A minibinder for a Bacteroidota saccharopine dehydrogenase domain protein

The target is a saccharopine dehydrogenase NADP binding domain-containing protein from Bacteroidota.

Target sequence: MQAEILIYGAYGYTGRLIAQQAMKQAVNVHLAGRNEESLRQVATETGFTYTVISLEEDKKLENLLSSYKVVIHCAGPFSETALPMVKACISSKTHYIDITGEVSVFENIYSFDSQAKEAKIALIPGAGFDVVPTDCLAAHMKERMSDATHLEMAFVGEKTGMSRGTAVTMAKNASQGGYIREKGKLKQVPLAYQIKEVDFPHRKQWCMTIPWGDLMTAYYQTEIPNIKVFSGASKKMLKRIRRFRFLKFLLGIAWIQKSVRKKIENSVTGPSQEHLEKGKTYIIATVKNDKGDTKTSTLITPEAYQLTSLTALKAGLKLITDNSNNIGYLTPAQAFGKDFILEFEKVEREDKA

The starting design, an 80-residue helical minibinder: SYEQLMYIIFSAINPNPPNFDEHYKIFMEMVEKVDNAKMTEDKMKKLIQEAIDLYKEGKLSLEFALFLIGYILPVYREAQ

The predicted pose of the binder on its target:
Amino acid sequence: MQAEILIYGAYGYTGRLIAQQAMKQAVNVHLAGRNEESLRQVATETGFTYTVISLEEDKKLENLLSSYKVVIHCAGPFSETALPMVKACISSKTHYIDITGEVSVFENIYSFDSQAKEAKIALIPGAGFDVVPTDCLAAHMKERMSDATHLEMAFVGEKTGMSRGTAVTMAKNASQGGYIREKGKLKQVPLAYQIKEVDFPHRKQWCMTIPWGDLMTAYYQTEIPNIKVFSGASKKMLKRIRRFRFLKFLLGIAWIQKSVRKKIENSVTGPSQEHLEKGKTYIIATVKNDKGDTKTSTLITPEAYQLTSLTALKAGLKLITDNSNNIGYLTPAQAFGKDFILEFEKVEREDKA
Amino acid sequence: SYEQLMYIIFSAINPNPPNFDEHYKIFMEMVEKVDNAKMTEDKMKKLIQEAIDLYKEGKLSLEFALFLIGYILPVYREAQ
């Protein structure tokens, strides 16, 4: 059967996982990217067809995309690659999905909401582990407390410290410091702005505020005006982050920012196959209203990169089969519902008081 | 990991010539030593001098020595 989904950047760690997941599920996809040798290797491993093409080849990219209903964009750094792909998708009337967790990328893509609506396509950034589980949980919490004024979410992996994926996403945002949502506005704050001990299902864990995509997506979908996102962090890490805050002035220099992002994107290490299959992420969300009521829910998911391979592919599949209500800029929960995260095996949601 | 993140950040800020890995290792060992110190004014001065000595011995680049000294100050302030 002819492929309806194009995966751009399929030879990066996550793009390769998505392609392998498509092969496992017998979903035919087309691969694309600028590195021919790497594409050929993934194509050999999966049996999928491929096209060598760069994002600078505007007309050729538009022509290629016009043959597909959906692009899953996996090629980082998304601060540089998202907008060329979004523009090409709008021109070719192809749905856009990516796996970003970078706050600025969400803002940039949101600016194309009207153009996406005119083209009758969806723009769904953050269809991976950085956003999907917490975006869905935020929508669930809004349903549990429709008058919520505060939302706090926290997550941690198997170890007591910050997961690799979380650290990578935070490092990509490091030049801007930390972020919170306060009184409806995205507010820049120091890294590790607030710390607290959080009662996860499996243990108590020290956590710190992080600059996370939910500050954009949860606000857009729930309109809860005060949002903080936390990640598990060891006491040692917290002390060092606060003690190294003096380096933030150096991280504000543009060429240093570009170097940090490039070095992160050139990292090829990811979790082992065993960790992908057995690892878990633990998530907790609490809402509060002005009356002092609180509600808490928890979520347990597969390992973060494993989850991304599942959610990104499923998002693409949903868009090729039923897209009548999916136009413009959408969060995953807006596009697919708050229970989208529950469609995946080994995902457990539990409502507390 | 956190360690990988720290390595990436410091390699971007301090794009020094060969021996970066040896200098980074010594730098992080000194960060650990500072973290574990019972920080008095005298200890602070000794740790700063040790950073200077490591630079003079060629075991730390100038940049790493300055970063280490900049790290010692908040540790001292927190102990007060």
């Amino acid at each position: 059967m002819q492929a309806e989904i194009l995966i751009y950047g399929a030879y990066g760690y996550t793009g390769r996982l998505i392609a392998q997941q498509a092969m496992k599920q017998a979903v035919n996809v087309h691969l694309a990217g600028r590195n021919e040798e790497s594409l050929r290797q993934v194509a050999t491993e999966t049996g999928f067809t491929y096209t060598v093409i760069s994002l600078e080849e505007d007309k050729k990219l538009e022509n290629l995309l016009s043959s597909y209903k959906v692009v899953i964009h996996c090629a980082g750094p998304f601060s540089e690659t998202a907008l060329p792909m979004v523009k090409a998708c709008i021109s070719s009337k192809t749905h856009y999905i990516d796996i970003t967790g970078e706050v600025s990328v969400f803002e940039n893509i949101y600016s194309f909401d009207s153009q996406a609506k005119e083209a009758k396509i969806a723009l769904i950034p953050g269809a991976g582990f950085d956003v999907v589980p917490t975006d869905c949980l935020a929508a669930h919490m809004k349903e549990r407390m429709s008058d919520a004024t505060h939302l706090e979410m926290a997550f941690v992996g198997e170890k007591t410290g910050m997961s690799r994926g979380t650290a990578v996403t935070m490092a990509k945002n490091a030049s801007q410091g930390g972020y919170i949502r306060e009184k409806g506005k995205l507010k820049q704050v120091p890294l590790a702005y607030q710390i607290k001990e959080v009662d996860f299902p499996h243990r108590k864990q020290w956590c710190m505020t992080i600059p996370w995509g939910d500050l954009m997506t949860a606000y857009y979908q729930t309109e809860i005006p005060n949002i903080k996102v936390f990640s598990g962090a060891s006491k040692k890490m917290l002390k060092r982050i606060r003690r190294f805050r003096f380096l933030k002035f150096l991280l504000g220099i543009a060429w240093i920012q570009k170097s940090v992002r490039k070095k992160i994107e050139n990292s090829v290490t990811g979790p082992s196959q065993e960790h992908l299959e057995k690892g878990k992420t633990y998530i907790i969300a609490t809402v509060k209203n002005d009356k002092g009521d609180t509600k808490t829910s928890t979520l347990i998911t597969p390992e973060a990169y494993q989850l991304t391979s599942l959610t990104a592919l499923k998002a693409g599949l949903k868009l090729i089969t039923d897209n009548s209500n999916n136009i413009g800029y959408l969060t995953p929960a807006q596009a697919f519902g708050k229970d989208f995260i529950l469609e995946f095996e080994k995902v457990e949601r539990e409502d507390k008081a | 990991s956190y360690e990988q993140l720290m390595y990436i950040i410091f390699s971007a800020i301090n794009p020094n010539p060969p021996n970066f890995d040896e200098h980074y290792k010594i730098f992080m060992e000194m960060v650990e030593k500072v973290d574990n110190a019972k920080m008095t004014e005298d200890k602070m001065k000794k740790l700063i001098q040790e950073a200077i000595d490591l630079y003079k011995e060629g075991k730390l680049s100038l940049e790493f020595a300055l970063f280490l000294i900049g790290y010692i100050l908040p540790v001292y302030r927190e102990a007060q």

The site on the target is mostly helical. It includes methionines (M162, M170, M237), other nonpolar residues (F244, L247, L250, L251, W255, I256) and basic ones (K236, R240, R243, K263). Residues numbered 80 or below in this account belong to the binder, and the rest to the target. All structures and effects on binding are computed predictions, and none is measured.

The first mutant is V75->K, in helix 4. The starting design has no reliable placement on the target, so the valine has no assignable partners. For this binder, the edit is predicted to hinder binding. The lysine mutant is also unplaced, leaving no contacts to explain the loss.

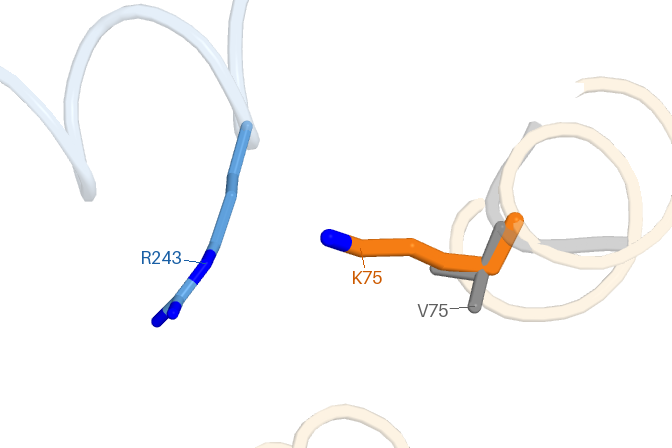
V75->K near target R243, with the old binder laid onto the new pose, the old side chain gray, the new one orange and the target blue. Each close-up shows one of several predicted models, with close polar atoms joined by dashes; the text follows the consensus of the predictions, so the two can differ.

Y2->W + I8->D enlarges an aromatic ring and puts a charge in place of a hydrocarbon, both in helix 1 and with no known contacts. Modelling suggests poorer binding to the target. The pose stays uncertain, and neither edit can be blamed alone.

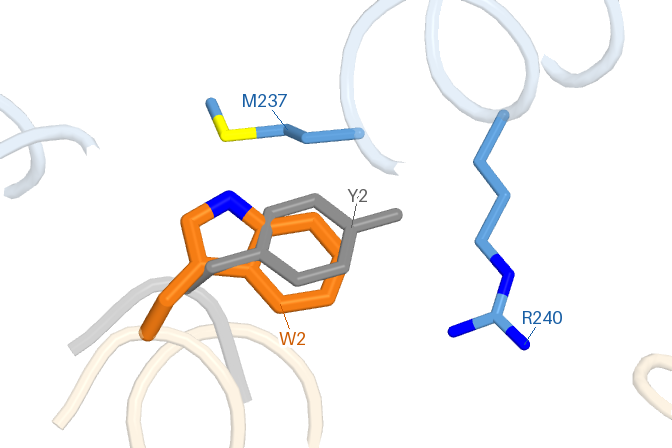
Y2->W with target M237 and R240.

F27->I trades a ring in helix 2, its partners undefined, for a branched side chain. The predicted affinity, set against the running best, comes out behind. No dependable pose emerges to show why.

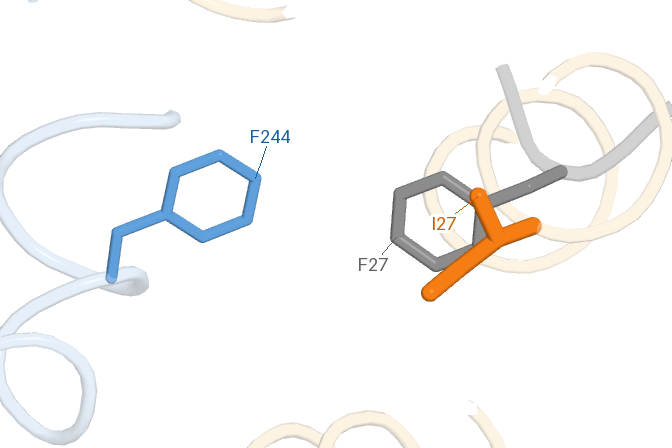
F27->I with target F244.

F10->H + E32->D makes a helix 1 ring more polar and shortens a helix 2 acid, again without established contacts. Computed affinity decreases. The binder remains unplaced, and the two effects cannot be separated.

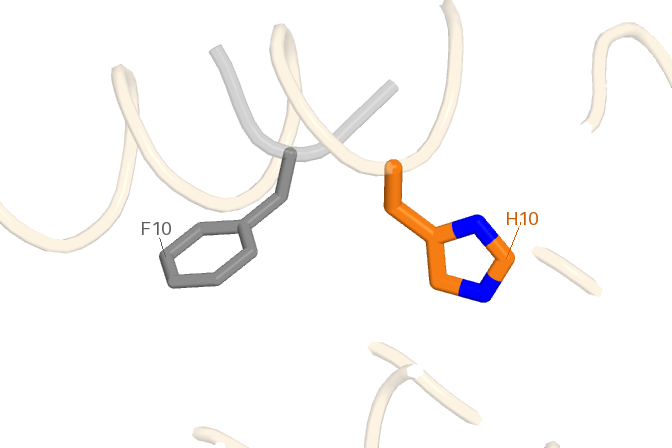
F10->H, with the old binder laid onto the new pose and no target residue near enough to draw.

E32->P removes that same acid altogether. Predicted affinity is lower than for the running best. There are no trustworthy contacts to read, although proline, lacking a backbone amide hydrogen, may disturb helix 2.

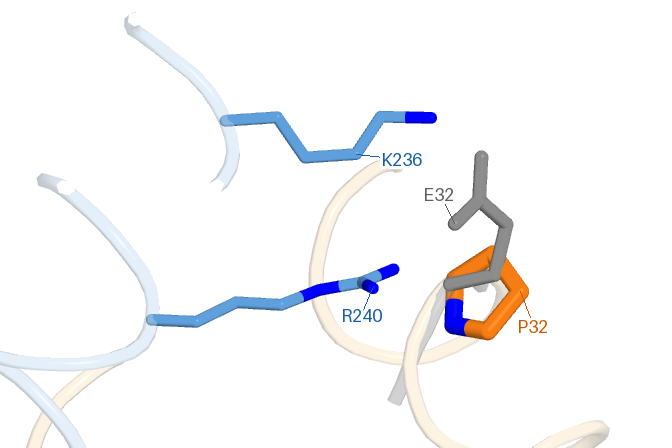
E32->P with target K236 and R240.

I8->V + P74->Y trims a helix 1 side chain and replaces a helix 4 proline with a large aromatic residue. Neither original has known partners. The modelled complex is weaker. Its geometry is too uncertain to supply a cause, and either edit could be responsible.

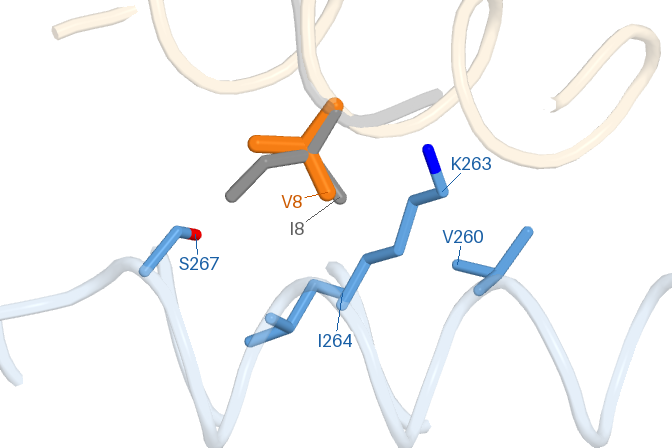
I8->V with target V260, K263, I264 and S267.

D35->F replaces another helix 2 acid, also without assigned partners, with a nonpolar ring. For this binder, the edit is expected to hinder binding. The mutant finds no settled placement, so the loss goes unexplained.

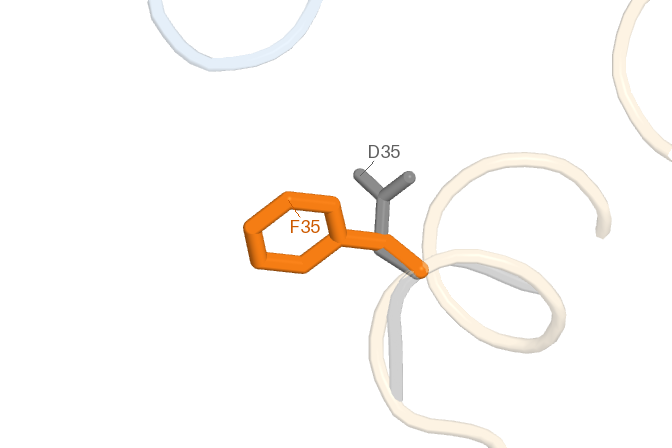
D35->F, with the old binder laid onto the new pose and no target residue within drawing range.

Q4->G strips a helix 1 side chain that has no defined contacts. Modelling suggests roughly unchanged binding. The pose is still unresolved, and the starting design remains the running best.

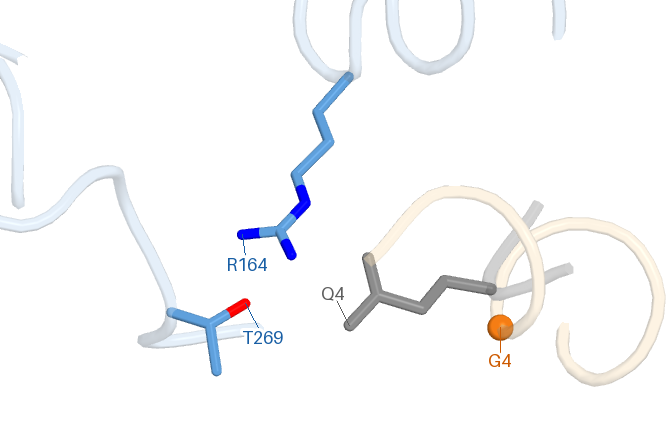
Q4->G with target R164 and T269.

P74->A puts a small side chain in place of the helix 4 proline, whose partners are unknown. The predicted affinity comes out far ahead, and this mutant becomes the running best. The binder now has a well-defined pose, with A74 resting against target R243. One methyl contact seems too little for so large a gain. More likely, alanine restores a backbone hydrogen bond and lets helix 4 present its other side chains to the target. Tyrosine also removes the proline, but it may be too bulky here, or the accompanying I8->V may mask a benefit.

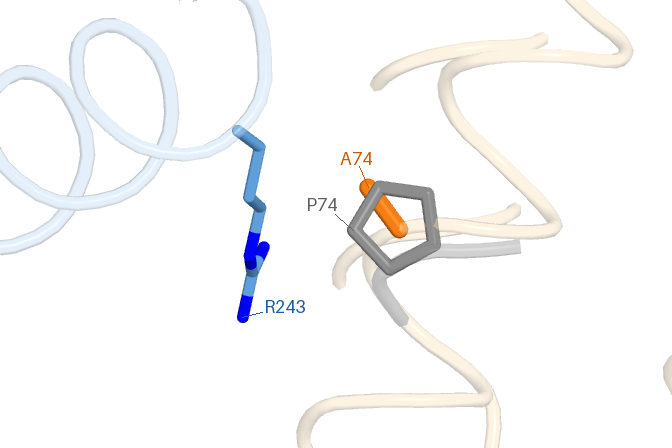
P74->A with target R243.

E78->S, made on this new background, shortens and neutralizes a helix 4 glutamate that lies against target R243 and forms a salt bridge with it. Computed affinity decreases sharply. The serine mutant has no reliable pose, which suggests that the charge pair helps anchor helix 4. Serine has neither the reach nor the charge to replace it.

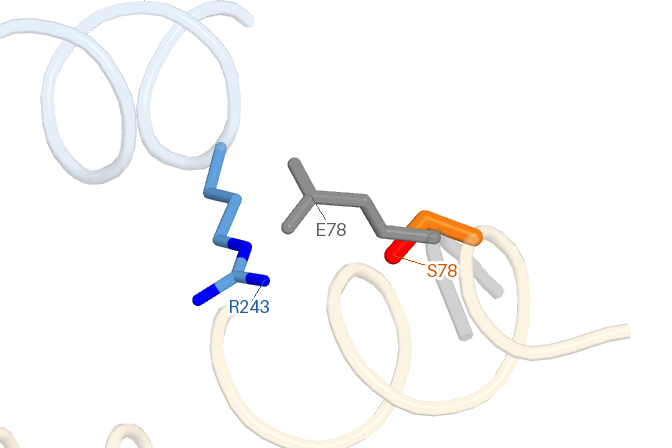
E78->S with target R243.

F27->H alters the helix 2 ring, which in the running best contacts target F244. Predicted affinity is much lower, and the placement becomes uncertain again. Histidine is smaller and more polar, and probably a poor partner for the target's phenyl ring. Together with the earlier isoleucine result, this hints that the position needs both aromatic shape and nonpolar character.

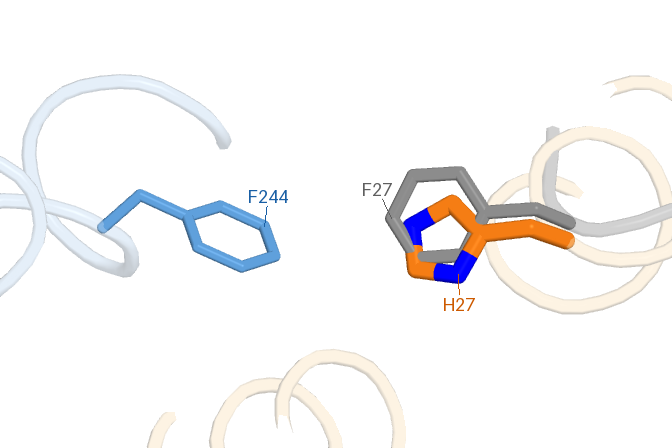
F27->H with target F244.

E32->D + R77->E shortens the helix 2 acid that pairs with target K236 and R240, and reverses the charge of a helix 4 residue with no persistent target contact. The modelled complex is tighter, and both edits join A74 in the running best. D32 keeps the salt bridge to R240, while E77 has no steady partner either. Elsewhere, Y2 gains a contact with target M162, E3 with M237 and A12 with K263, while L5 loses A171. A more negative binder may suit this basic site, but neither edit is tested alone, so the credit cannot be divided.

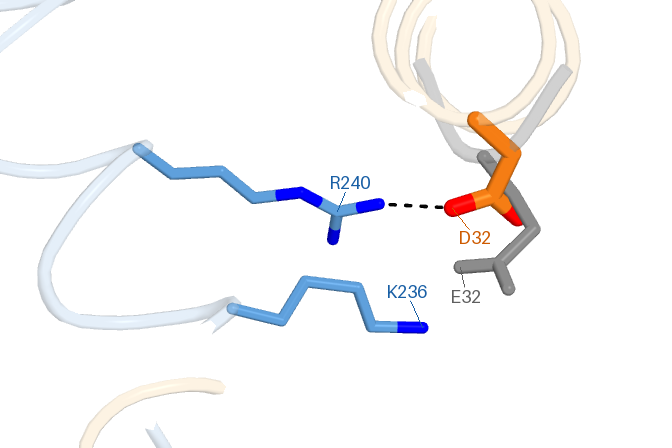
E32->D with target K236 and R240.

Y71->W enlarges a helix 4 tyrosine that sits against target R240, R243 and F244 and hydrogen bonds to R243. For this binder, the edit is predicted to hinder binding severely. Tryptophan keeps all three neighbours and adds F246, and I13 reaches target L251. However, the hydrogen bond disappears, as do the contacts of V31 with R240 and A74 with R243. The larger ring, lacking a hydroxyl, probably disturbs the fit around the two arginines more than the extra nonpolar contact can repay.

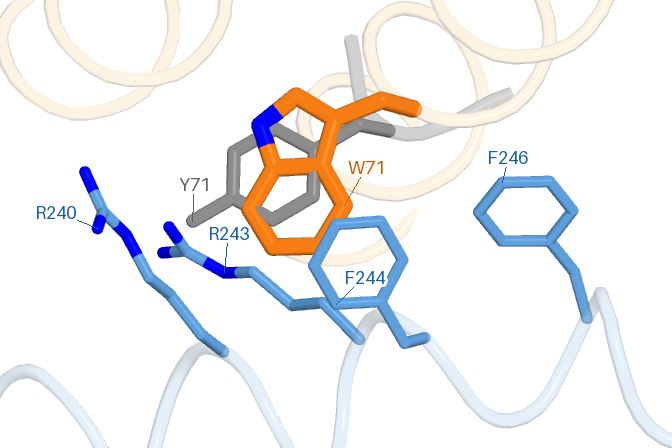
Y71->W with target R240, R243, F244 and F246.

A12->W places the same large ring in the loop after helix 1, where alanine touches target S259, V260 and K263. Modelling suggests better binding, and the edit is carried into the running best. W12 meets a different set of target residues: L250, W255 and I256. Y2 and L5 both gain contact with M170, while S11 loses K263 and I13 loses I256. The likely advantage is that the loop has room for an indole to reach and cover a hydrophobic patch beyond the range of alanine.

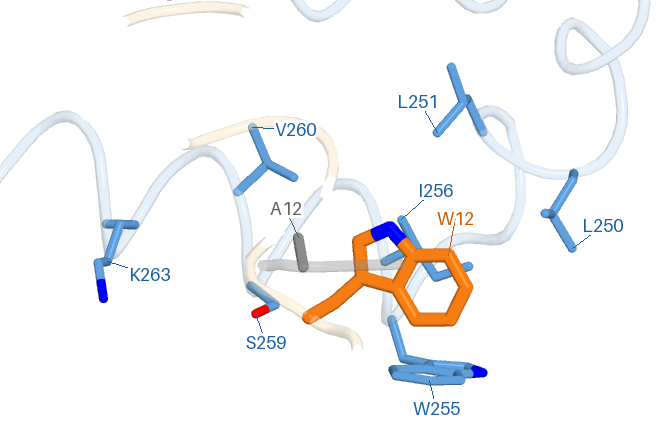
A12->W with target L250, L251, W255, I256, S259, V260 and K263.

Y2->S + D35->Q changes two separate parts of the interface. Y2 nestles among target M162, M170, M208, A233 and M237 and hydrogen bonds to S231, while D35 forms salt bridges with R240 and R243. The predicted affinity comes out far behind the running best. No dependable pose survives. Serine cannot fill the tyrosine's space and glutamine lacks the acid's charge, so either loss, or both, could account for the result.

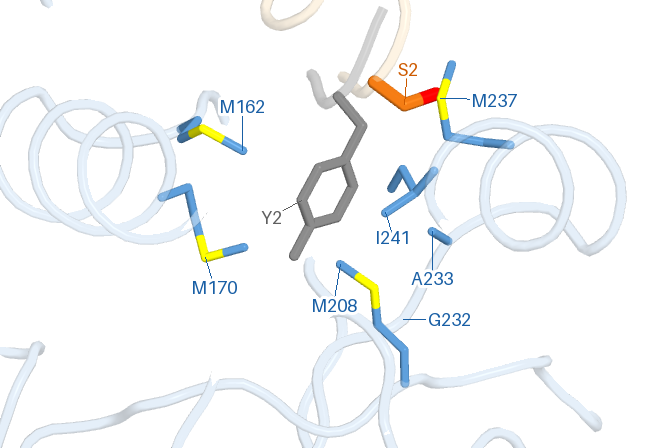
Y2->S, with the mutant laid onto the earlier design's pose, among target M162, M170, M208, A233 and M237.

E3->Q removes the charge but keeps the size of a helix 1 residue that touches target M237. Computed affinity decreases steeply, and the binder is no longer reliably placed. That contact does not explain the result, since glutamine should pack much as glutamate does. The charge may matter through longer-range attraction to the basic site, or by stabilizing the start of the helix.

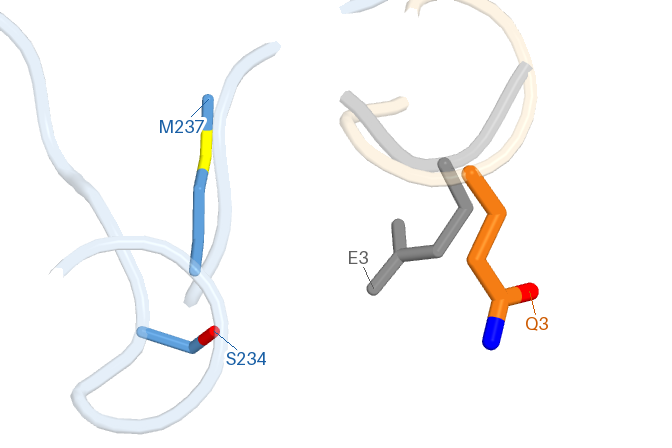
E3->Q with target S234 and M237.

The best design overall carries A12->W + E32->D + P74->A + R77->E. It has a well-defined modelled interface and is predicted to bind far better than the starting design.

Final sequence: SYEQLMYIIFSWINPNPPNFDEHYKIFMEMVDKVDNAKMTEDKMKKLIQEAIDLYKEGKLSLEFALFLIGYILAVYEEAQ

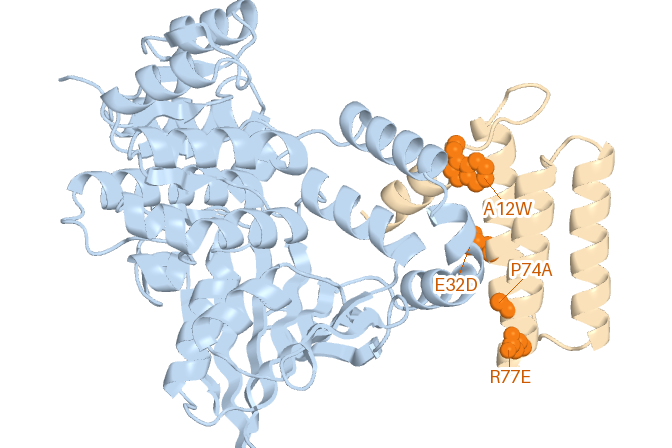
The whole final complex, with the target pale blue, the binder pale orange and the side chains that differ from the start as orange spheres.

The predictions favor a binder that covers this target's nonpolar surface and meets its basic residues with acids. Y2 and L5 occupy the methionine-rich region, M6, F10 and F27 gather around target F244, and I9, W12 and F67 cover the stretch from L247 to I256. On the charged side, D32 pairs with both K236 and R240 in the final model, D35 with R240 and R243, and E78 with R243. Tyrosine at 71 links the two regions, touching F244 while hydrogen bonding to R243. A small, helix-forming residue is favored at 74, and a large aromatic one at loop position 12.

The same predictions argue against proline at 74, neutral replacements for the acids at 3 and 78, and histidine or isoleucine at 27. Y2 and D35 are best kept as well, although their roles in the settled pose are not separated. Bulk is favored only where it appears to fit: tryptophan suits the loop, but is best avoided at 71, beside the target's arginines.